Researcher: The target is a histidine kinase from Thalassorhabdomicrobium marinisediminis, possibly just one domain of it: MQFSGKVEFGKLQNALDKMHFAITISNLSAPDQPLVYFNPAFQTLTGATAEHLGQNCRFLQGDTENDAARAEIRTALTEKRPTLVVLKNVHQQSGELFHNLLMLEHVGVYENAPELAVGTQFGLLPEELNDMDLPDGQVRHSVVAQVADTILRTRLQRRRIASDTAVRLLQSWSIMAAQPGPA

The starting design is a 68-residue minibinder: SDELYRQFKTIIAFFRPLVEESGNEKLEKKFRKFLRDFDEQGPTPDTYKSLKKLFDDILDVVFNGDDD

Predicted complex (target, then binder):
Amino acid sequence: MQFSGKVEFGKLQNALDKMHFAITISNLSAPDQPLVYFNPAFQTLTGATAEHLGQNCRFLQGDTENDAARAEIRTALTEKRPTLVVLKNVHQQSGELFHNLLMLEHVGVYENAPELAVGTQFGLLPEELNDMDLPDGQVRHSVVAQVADTILRTRLQRRRIASDTAVRLLQSWSIMAAQPGPA
Amino acid sequence: SDELYRQFKTIIAFFRPLVEESGNEKLEKKFRKFLRDFDEQGPTPDTYKSLKKLFDDILDVVFNGDDD
């Protein structure tokens, strides 16, 4: 999927396009943190189309309740730390509800590079939701994070490793997008 | 600059498993040559240019090429 706006990834985009798990990149330096990139796997997972480039990812939420997860995302981005959340999303073509395990990473600002949020997403199985103990209106992030981390060490281990690779490539790209440092 | 040196070391640590897991002898030789040049020169305009080229080569071999 082509980037909208001012961020160009060069050959890295081809690598991200070929990855078998959903990747999003949002520009944290722009108002309302718009999506500047997502790959084909994200389109398959969510039903997103090119019309969703330039929008905040909230378009996936519809009328679903994600208050605890959204609060954690805001806090993690403010603190510039990684986080894991589970979001209840609506597939943009079928209208079906699904649970999206989001690994969110912050990629810092270097000269000539915008501040970015990198999300990798995985659909949860119904039985995995039972393990998260989601009481009425009282979603505890620490419990969700613990169960999500277990899933990422078991069923999703290979995809977690590939997600770590994508984040490292983007971090390397961000460092190298800075002005040549050595005089 | 100690910060620029640490940044190079961080990127090198990211590149190493990608190069090793590729099984591509040509890429491995390029990586080893870069490491020798970096050990001798540190972060210079020449080693920075080489690092960027190595990044592109890794992308070509690991994600885009058939040269495994």

Where do they meet?

Modeller: Every structure and effect here is a prediction, with no binding measurements behind it. The site is mainly two helical stretches of the target, Lys11 to Lys18 and Thr165 to Met176. The binder's first helix lies against the latter, and its third helix reaches both. Each round mutates the baseline, the best design so far, and is compared with it.

Researcher: Would a variant with valine in place of Ile11 and leucine in place of Phe55 be preferred over the baseline?

Modeller: No, the baseline is predicted to bind far better. Ile11 rests on the target's Ser172 and Ile175, and Phe55 on its Leu169, Trp173 and Met176. With both shortened, no reliable binding arrangement emerges. Lost hydrophobic packing is a plausible cause, but this round cannot separate the mutations.

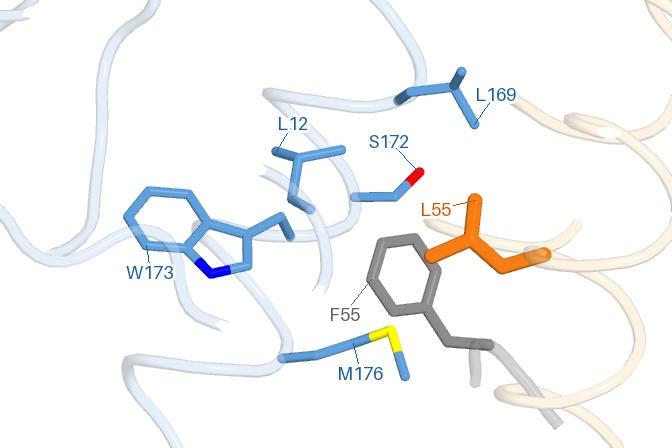
Leucine in place of Phe55 near target Leu169, Trp173 and Met176, with the old side chain gray, the new orange and target residues blue. Here and below, any dashes link polar atoms that lie close in one sampled model; only those that persist from model to model count as bonds in the text.

Researcher: Would you expect isoleucine in place of Leu59 to help?

Modeller: No, predicted engagement is about the same, so the baseline stays. Both side chains touch the target's Lys11, Leu12 and Leu169. They match in size and hydrophobicity, and the different branching seems tolerated.

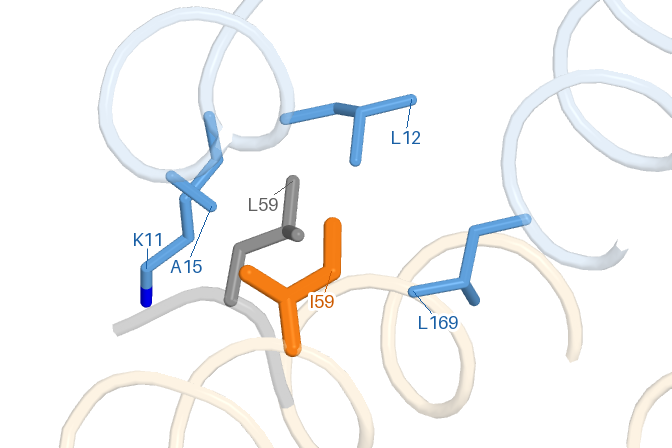
Isoleucine in place of Leu59, with target Lys11, Leu12, Ala15 and Leu169.

Researcher: Is asparagine in place of Lys52, with threonine in place of Asp60, a gain, a loss or neutral?

Modeller: A predicted loss. Asparagine keeps the lysine's contact with target Met176, but uncharged threonine gives up the aspartate's salt bridge to target Lys11. That bridge is the likelier cause, although the mutations come together.

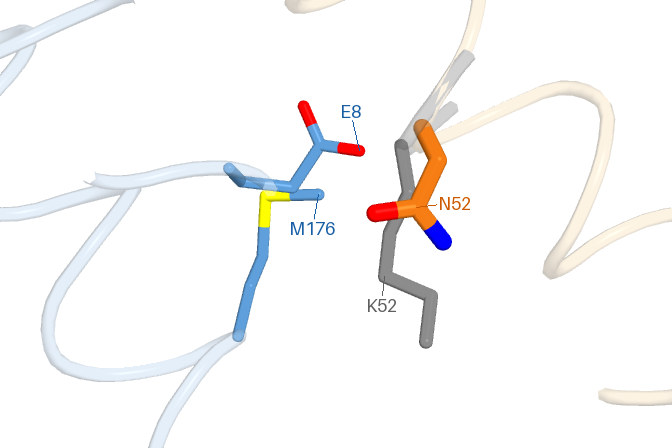
Asparagine in place of Lys52, with target Glu8 and Met176.

Researcher: Would the binder bind better or worse with leucine in place of Phe14?

Modeller: Neither, it should be similar, and the baseline stands. The ring lies against target Arg168, whereas leucine touches target Gln171 and Ser172, and the binder's Pro17 picks up Arg168. An aromatic ring seems dispensable here.

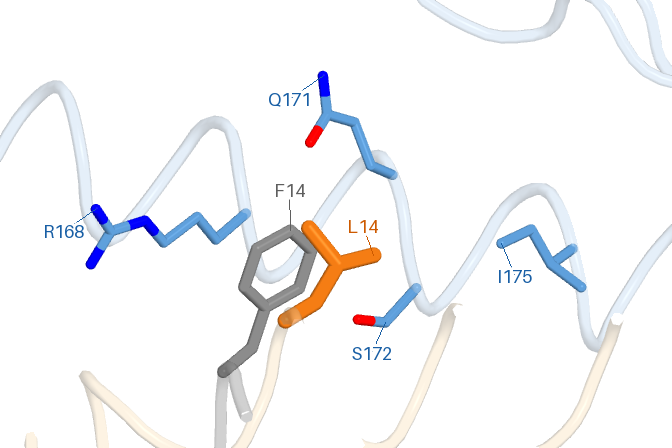
Leucine in place of Phe14, with target Arg168, Gln171, Ser172 and Ile175.

Researcher: Is isoleucine in place of Leu4, plus phenylalanine in place of Leu18, an upgrade?

Modeller: Yes, a predicted upgrade, and it becomes the baseline. Position 4 only brushes the target's tail, at Gly181 before and Pro182 after. Leu18 grazes target Thr165 and Leu169, while the larger phenylalanine settles against Thr165. The binder's Asn64 also trades its hydrogen bond to target Lys18 for one to the backbone of target Ala15. Better filling at position 18 is plausible, but neither mutation is isolated.

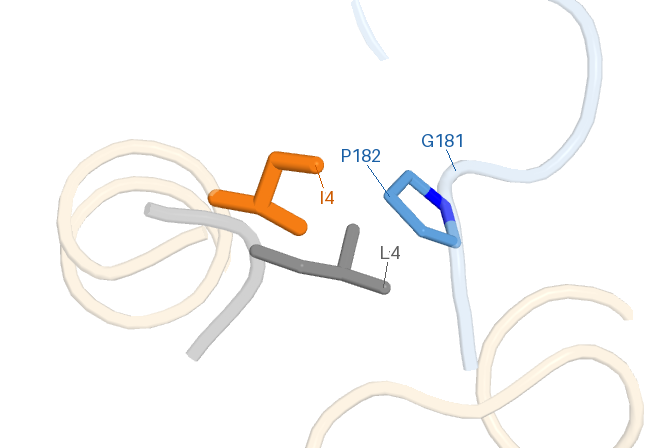
Isoleucine in place of Leu4, with target Gly181 and Pro182.

Researcher: Does tyrosine in place of Asp60 tend to improve or spoil binding?

Modeller: It tends to spoil it in the predictions. Aspartate lies against target Lys11 and pairs with its charge, while tyrosine finds no lasting partner. Together with the threonine variant, this suggests that the negative charge matters.

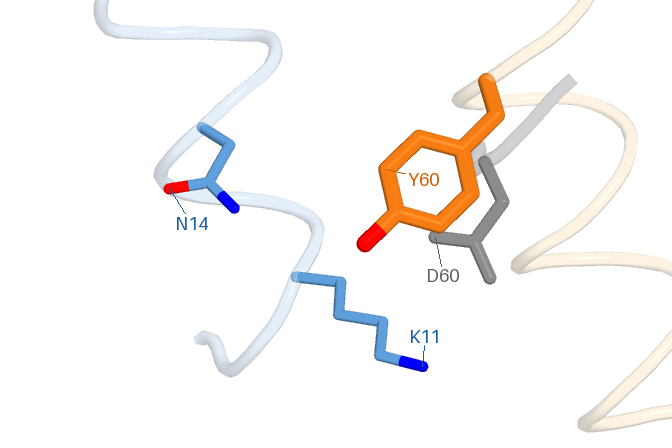
Tyrosine in place of Asp60, with target Lys11 and Asn14.

Researcher: Would aspartate in place of Phe63 be preferred over the baseline?

Modeller: No, it is predicted to bind far worse. The ring covers the target's Ala15, Thr165 and Leu169, bridging both helices. Aspartate instead forms a salt bridge with target Lys18, and the binder shifts. An ion pair apparently cannot replace that nonpolar cover.

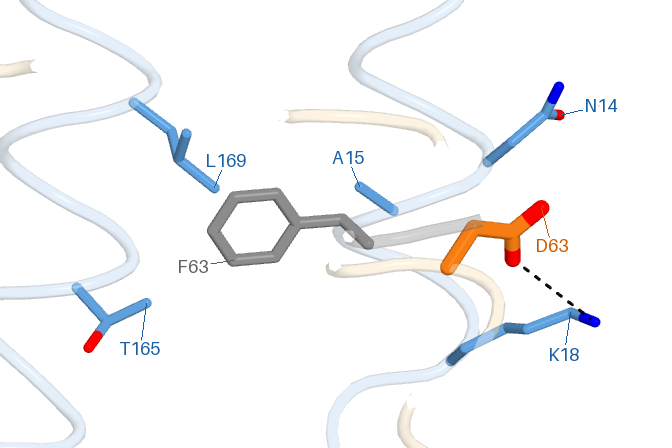
Aspartate in place of Phe63, with target Ala15, Lys18, Thr165 and Leu169.

Researcher: Would you expect leucine in place of Phe55, alone, to help?

Modeller: No, it should hinder engagement severely. In this baseline the ring sits against the target's Ser172, Trp173 and Met176, and with leucine the binder has no dependable placement. Hydrophobicity alone seems insufficient without the ring's breadth. This mutation could account for the first round's result by itself.

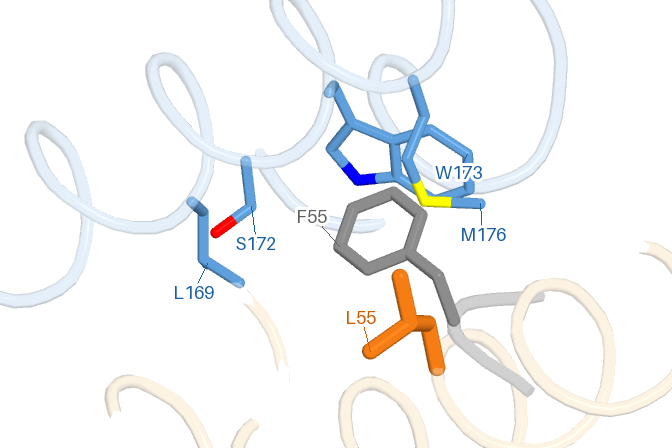
Leucine in place of Phe55, with target Leu169, Ser172, Trp173 and Met176.

Researcher: How would you label alanine in place of Leu59: gain, loss or neutral?

Modeller: A large predicted loss. Leucine reaches the target's Lys11 and Leu12, while the alanine variant yields no convincing complex. Since isoleucine is tolerated, the position probably needs nonpolar bulk that a methyl group cannot supply.

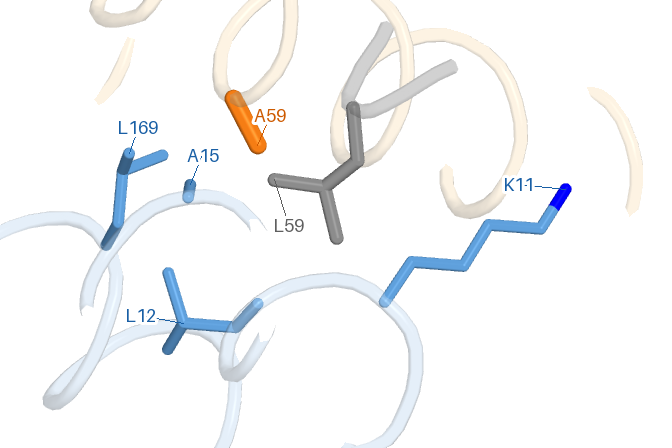
Alanine in place of Leu59, with target Lys11, Leu12, Ala15 and Leu169.

Researcher: Would binding be better or worse with phenylalanine in place of Tyr48 and leucine in place of Phe55?

Modeller: Far worse, by prediction. In the baseline, Tyr48 hydrogen-bonds to the backbone of target Ile175 and Met176, and Phe55 lies against target Trp173 and Met176. The variant has no trustworthy docking. Leucine at 55 does that alone, so we learn little about position 48.

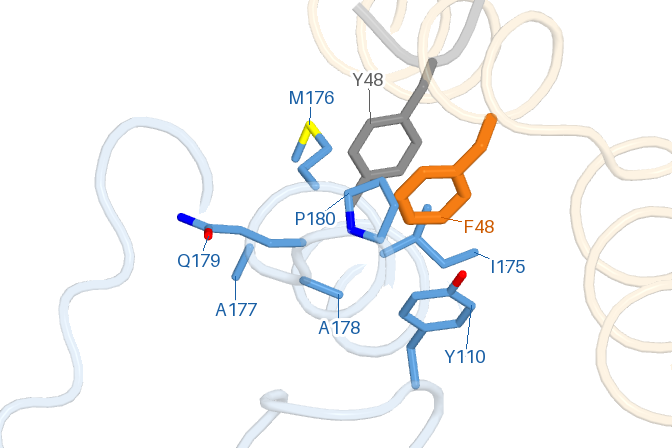
Phenylalanine in place of Tyr48, with target Ile175, Met176, Gln179 and Pro180.

Researcher: Is phenylalanine in place of Tyr48, by itself, an upgrade?

Modeller: Yes, in the predictions, and it is the new baseline. Removing the hydroxyl ends the backbone hydrogen bonds, and the ring leaves target Pro180 while staying on Met176 and Gln179. The contacts alone don't explain the gain. Perhaps those bonds fail to repay the cost of taking the hydroxyl out of water.

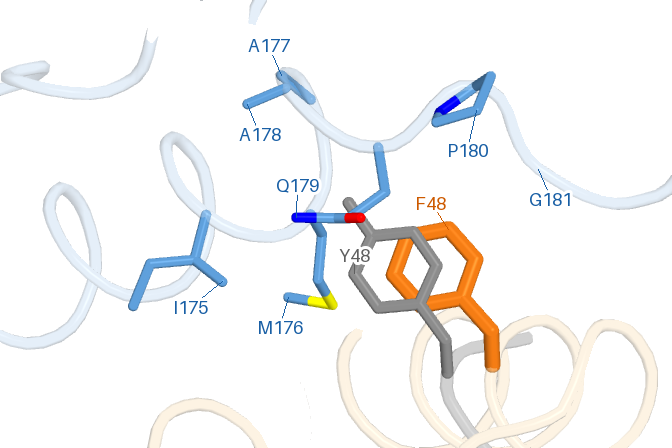
Phenylalanine in place of Tyr48, with target residues Ile175 through Gly181.

Researcher: Does tryptophan in place of Phe14, with glycine in place of Leu51, improve or spoil binding?

Modeller: It is predicted to spoil it badly. Phe14 touches target Arg168 and Leu169, whereas tryptophan lies on Asp164, Thr165 and Arg168, and the binder's Gln7 and Ile11 lose target Ile175. Leu51 only skims target Met176, and glycine has no steady contact. The bulky ring may displace the first helix, or glycine may destabilize the third.

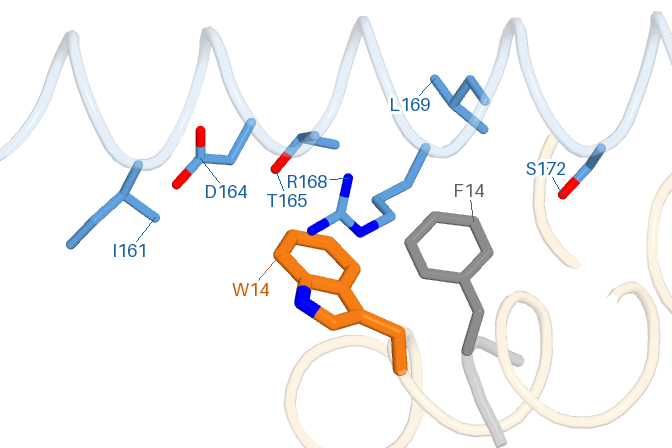
Tryptophan in place of Phe14, with target Asp164, Thr165, Arg168 and Leu169.

Researcher: Would glutamate in place of both Leu59 and Asp66 be preferred over the baseline?

Modeller: No, the baseline should bind far better. Leu59 nestles against the target's Lys11, Leu12 and Leu169, while Asp66 sits in a loop without a regular partner. The variant finds no credible fit. I suspect the charge introduced beside the target's leucines, though that mutation isn't isolated.

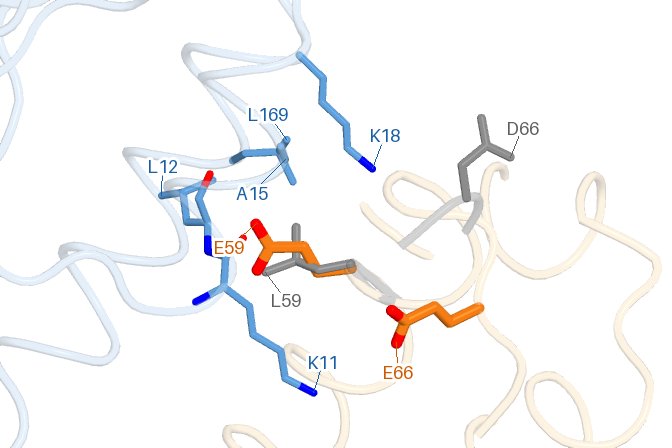
Glutamate in place of Leu59 and Asp66, laid onto the earlier design's pose, with target Lys11, Leu12, Lys18 and Leu169.

Researcher: Would you expect leucine in place of Ile11, with glutamine in place of Asp56, to help?

Modeller: No, it should hinder engagement. Leucine keeps target Ser172 and Ile175 and adds Met176, and glutamine still touches target Lys11. The binder's Asn64 loses a hydrogen bond to that lysine's backbone. Removing a negative charge near the lysine may hurt, but the contacts give no clear answer.

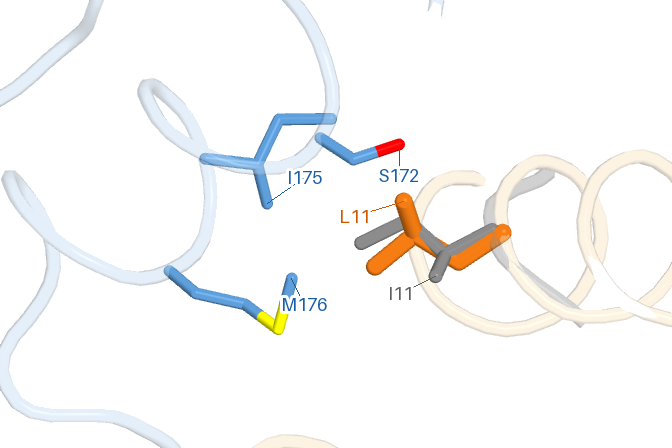
Leucine in place of Ile11, with target Ser172, Ile175 and Met176.

Researcher: Gain, loss or neutral for asparagine in place of Phe14 and methionine in place of Phe48?

Modeller: A predicted gain, and both carry forward into the baseline. Where the ring at 14 only leans on target Arg168 and Leu169, asparagine hydrogen-bonds to the Arg168 backbone and to Gln171 and Ser172. Methionine keeps target Met176 but lets go of Gln179. The binder's Thr10 and Phe15 also join the interface. A small amide seems suited to this polar patch, though the credit belongs to the pair.

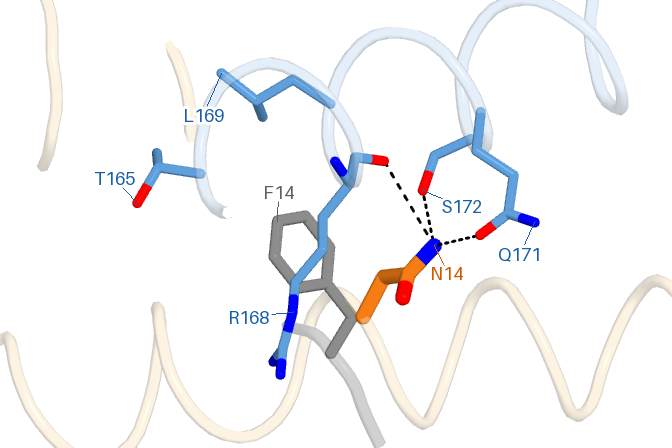
Asparagine in place of Phe14, with target Arg168, Leu169, Gln171 and Ser172.

Researcher: Would binding be better or worse with phenylalanine in place of Met48 and tyrosine in place of Phe55?

Modeller: Much worse, the predictions say. The binder docks differently. Position 55 leaves target Trp173 and Met176 for Met19, Thr165, Ala166 and Leu169, hydrogen-bonding to the Ala162 backbone, while Phe48 moves into the vacated patch. Phenylalanine at 48 is accommodated in an earlier baseline, so the added hydroxyl at 55 is the likelier culprit.

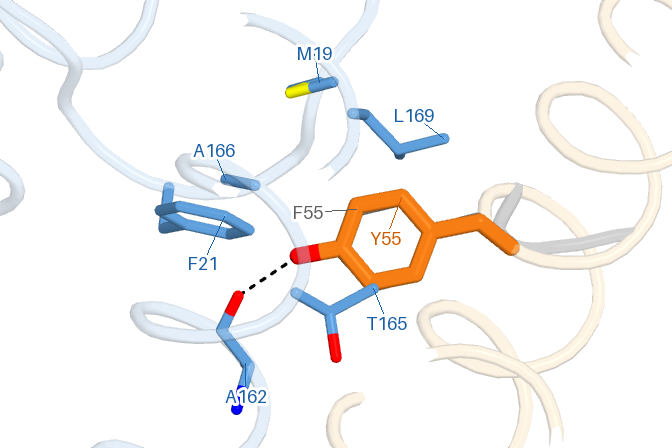
Tyrosine in place of Phe55, with the old binder laid onto the new pose, near target Met19, Ala162, Thr165 and Leu169.

Researcher: Is phenylalanine in place of Gln7, plus valine in place of Leu51, an upgrade?

Modeller: No, a large predicted downgrade. The new ring keeps target Ile175 and adds Tyr110, and valine, like leucine, scarcely reaches target Met176. However, the binder's Asn14 loses its hydrogen bond to the target's Arg168 backbone, and its Thr10 and Phe15 lose contacts. The ring may nudge the first helix, or valine, a poorer helix former, may unsettle the fold.

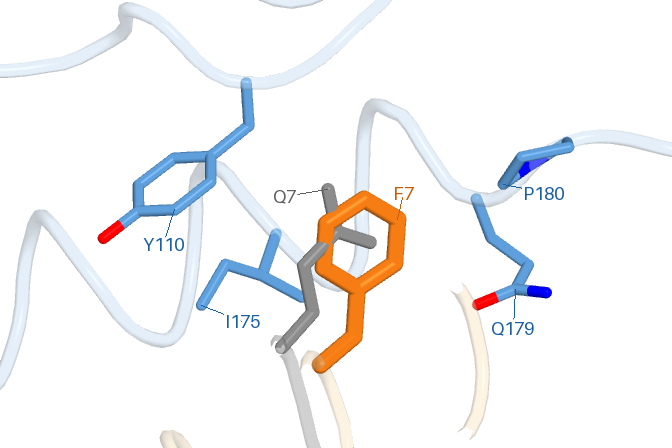
Phenylalanine in place of Gln7, with target Tyr110, Ile175, Gln179 and Pro180.

Researcher: Does glutamate in place of Phe15 tend to improve or spoil binding?

Modeller: It is expected to spoil it severely. The ring rests on target Ser172. Glutamate hydrogen-bonds to that serine and forms a salt bridge with target Arg168, but the binder's Phe18 loses target Thr165 and its Asn14 loses the backbone hydrogen bond. The ring probably supports its neighbours' packing in a way a charged group cannot.

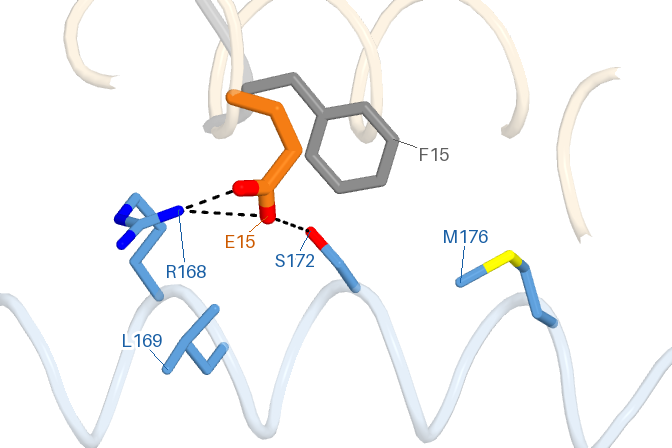
Glutamate in place of Phe15, with target Arg168, Leu169, Ser172 and Met176.

Researcher: Which design comes out best overall?

Modeller: The one carrying Ile4, Asn14, Phe18 and Met48. It has a confidently modelled interface and is predicted to bind far better than the start: SDEIYRQFKTIIANFRPFVEESGNEKLEKKFRKFLRDFDEQGPTPDTMKSLKKLFDDILDVVFNGDDD

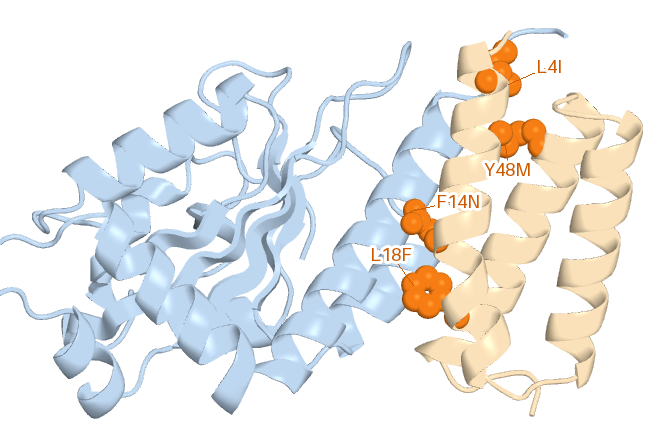
The final complex, with the target pale blue, the binder pale orange and side chains that differ from the start as orange spheres.

Researcher: What does this target want from a binder?

Modeller: The predictions favor a nonpolar face on the third helix: phenylalanine at 55 against target Trp173 and Met176, leucine or isoleucine at 59 against target Lys11 and Leu12, and phenylalanine at 63 across target Ala15, Thr165 and Leu169. Alongside, they favor aspartate at 60 to pair with target Lys11, and a side chain without a hydroxyl at 48, beside target Met176.

On the first helix they favor keeping Ile11 and Phe15. Asparagine at 14, facing target Gln171 and Ser172, and phenylalanine at 18, on target Thr165, also look suitable, though each is supported only as part of a pair.

They disfavor shrinking positions 55 or 59, removing the charge at 60, and trading the rings at 15 or 63 for acidic side chains, even when a new salt bridge forms.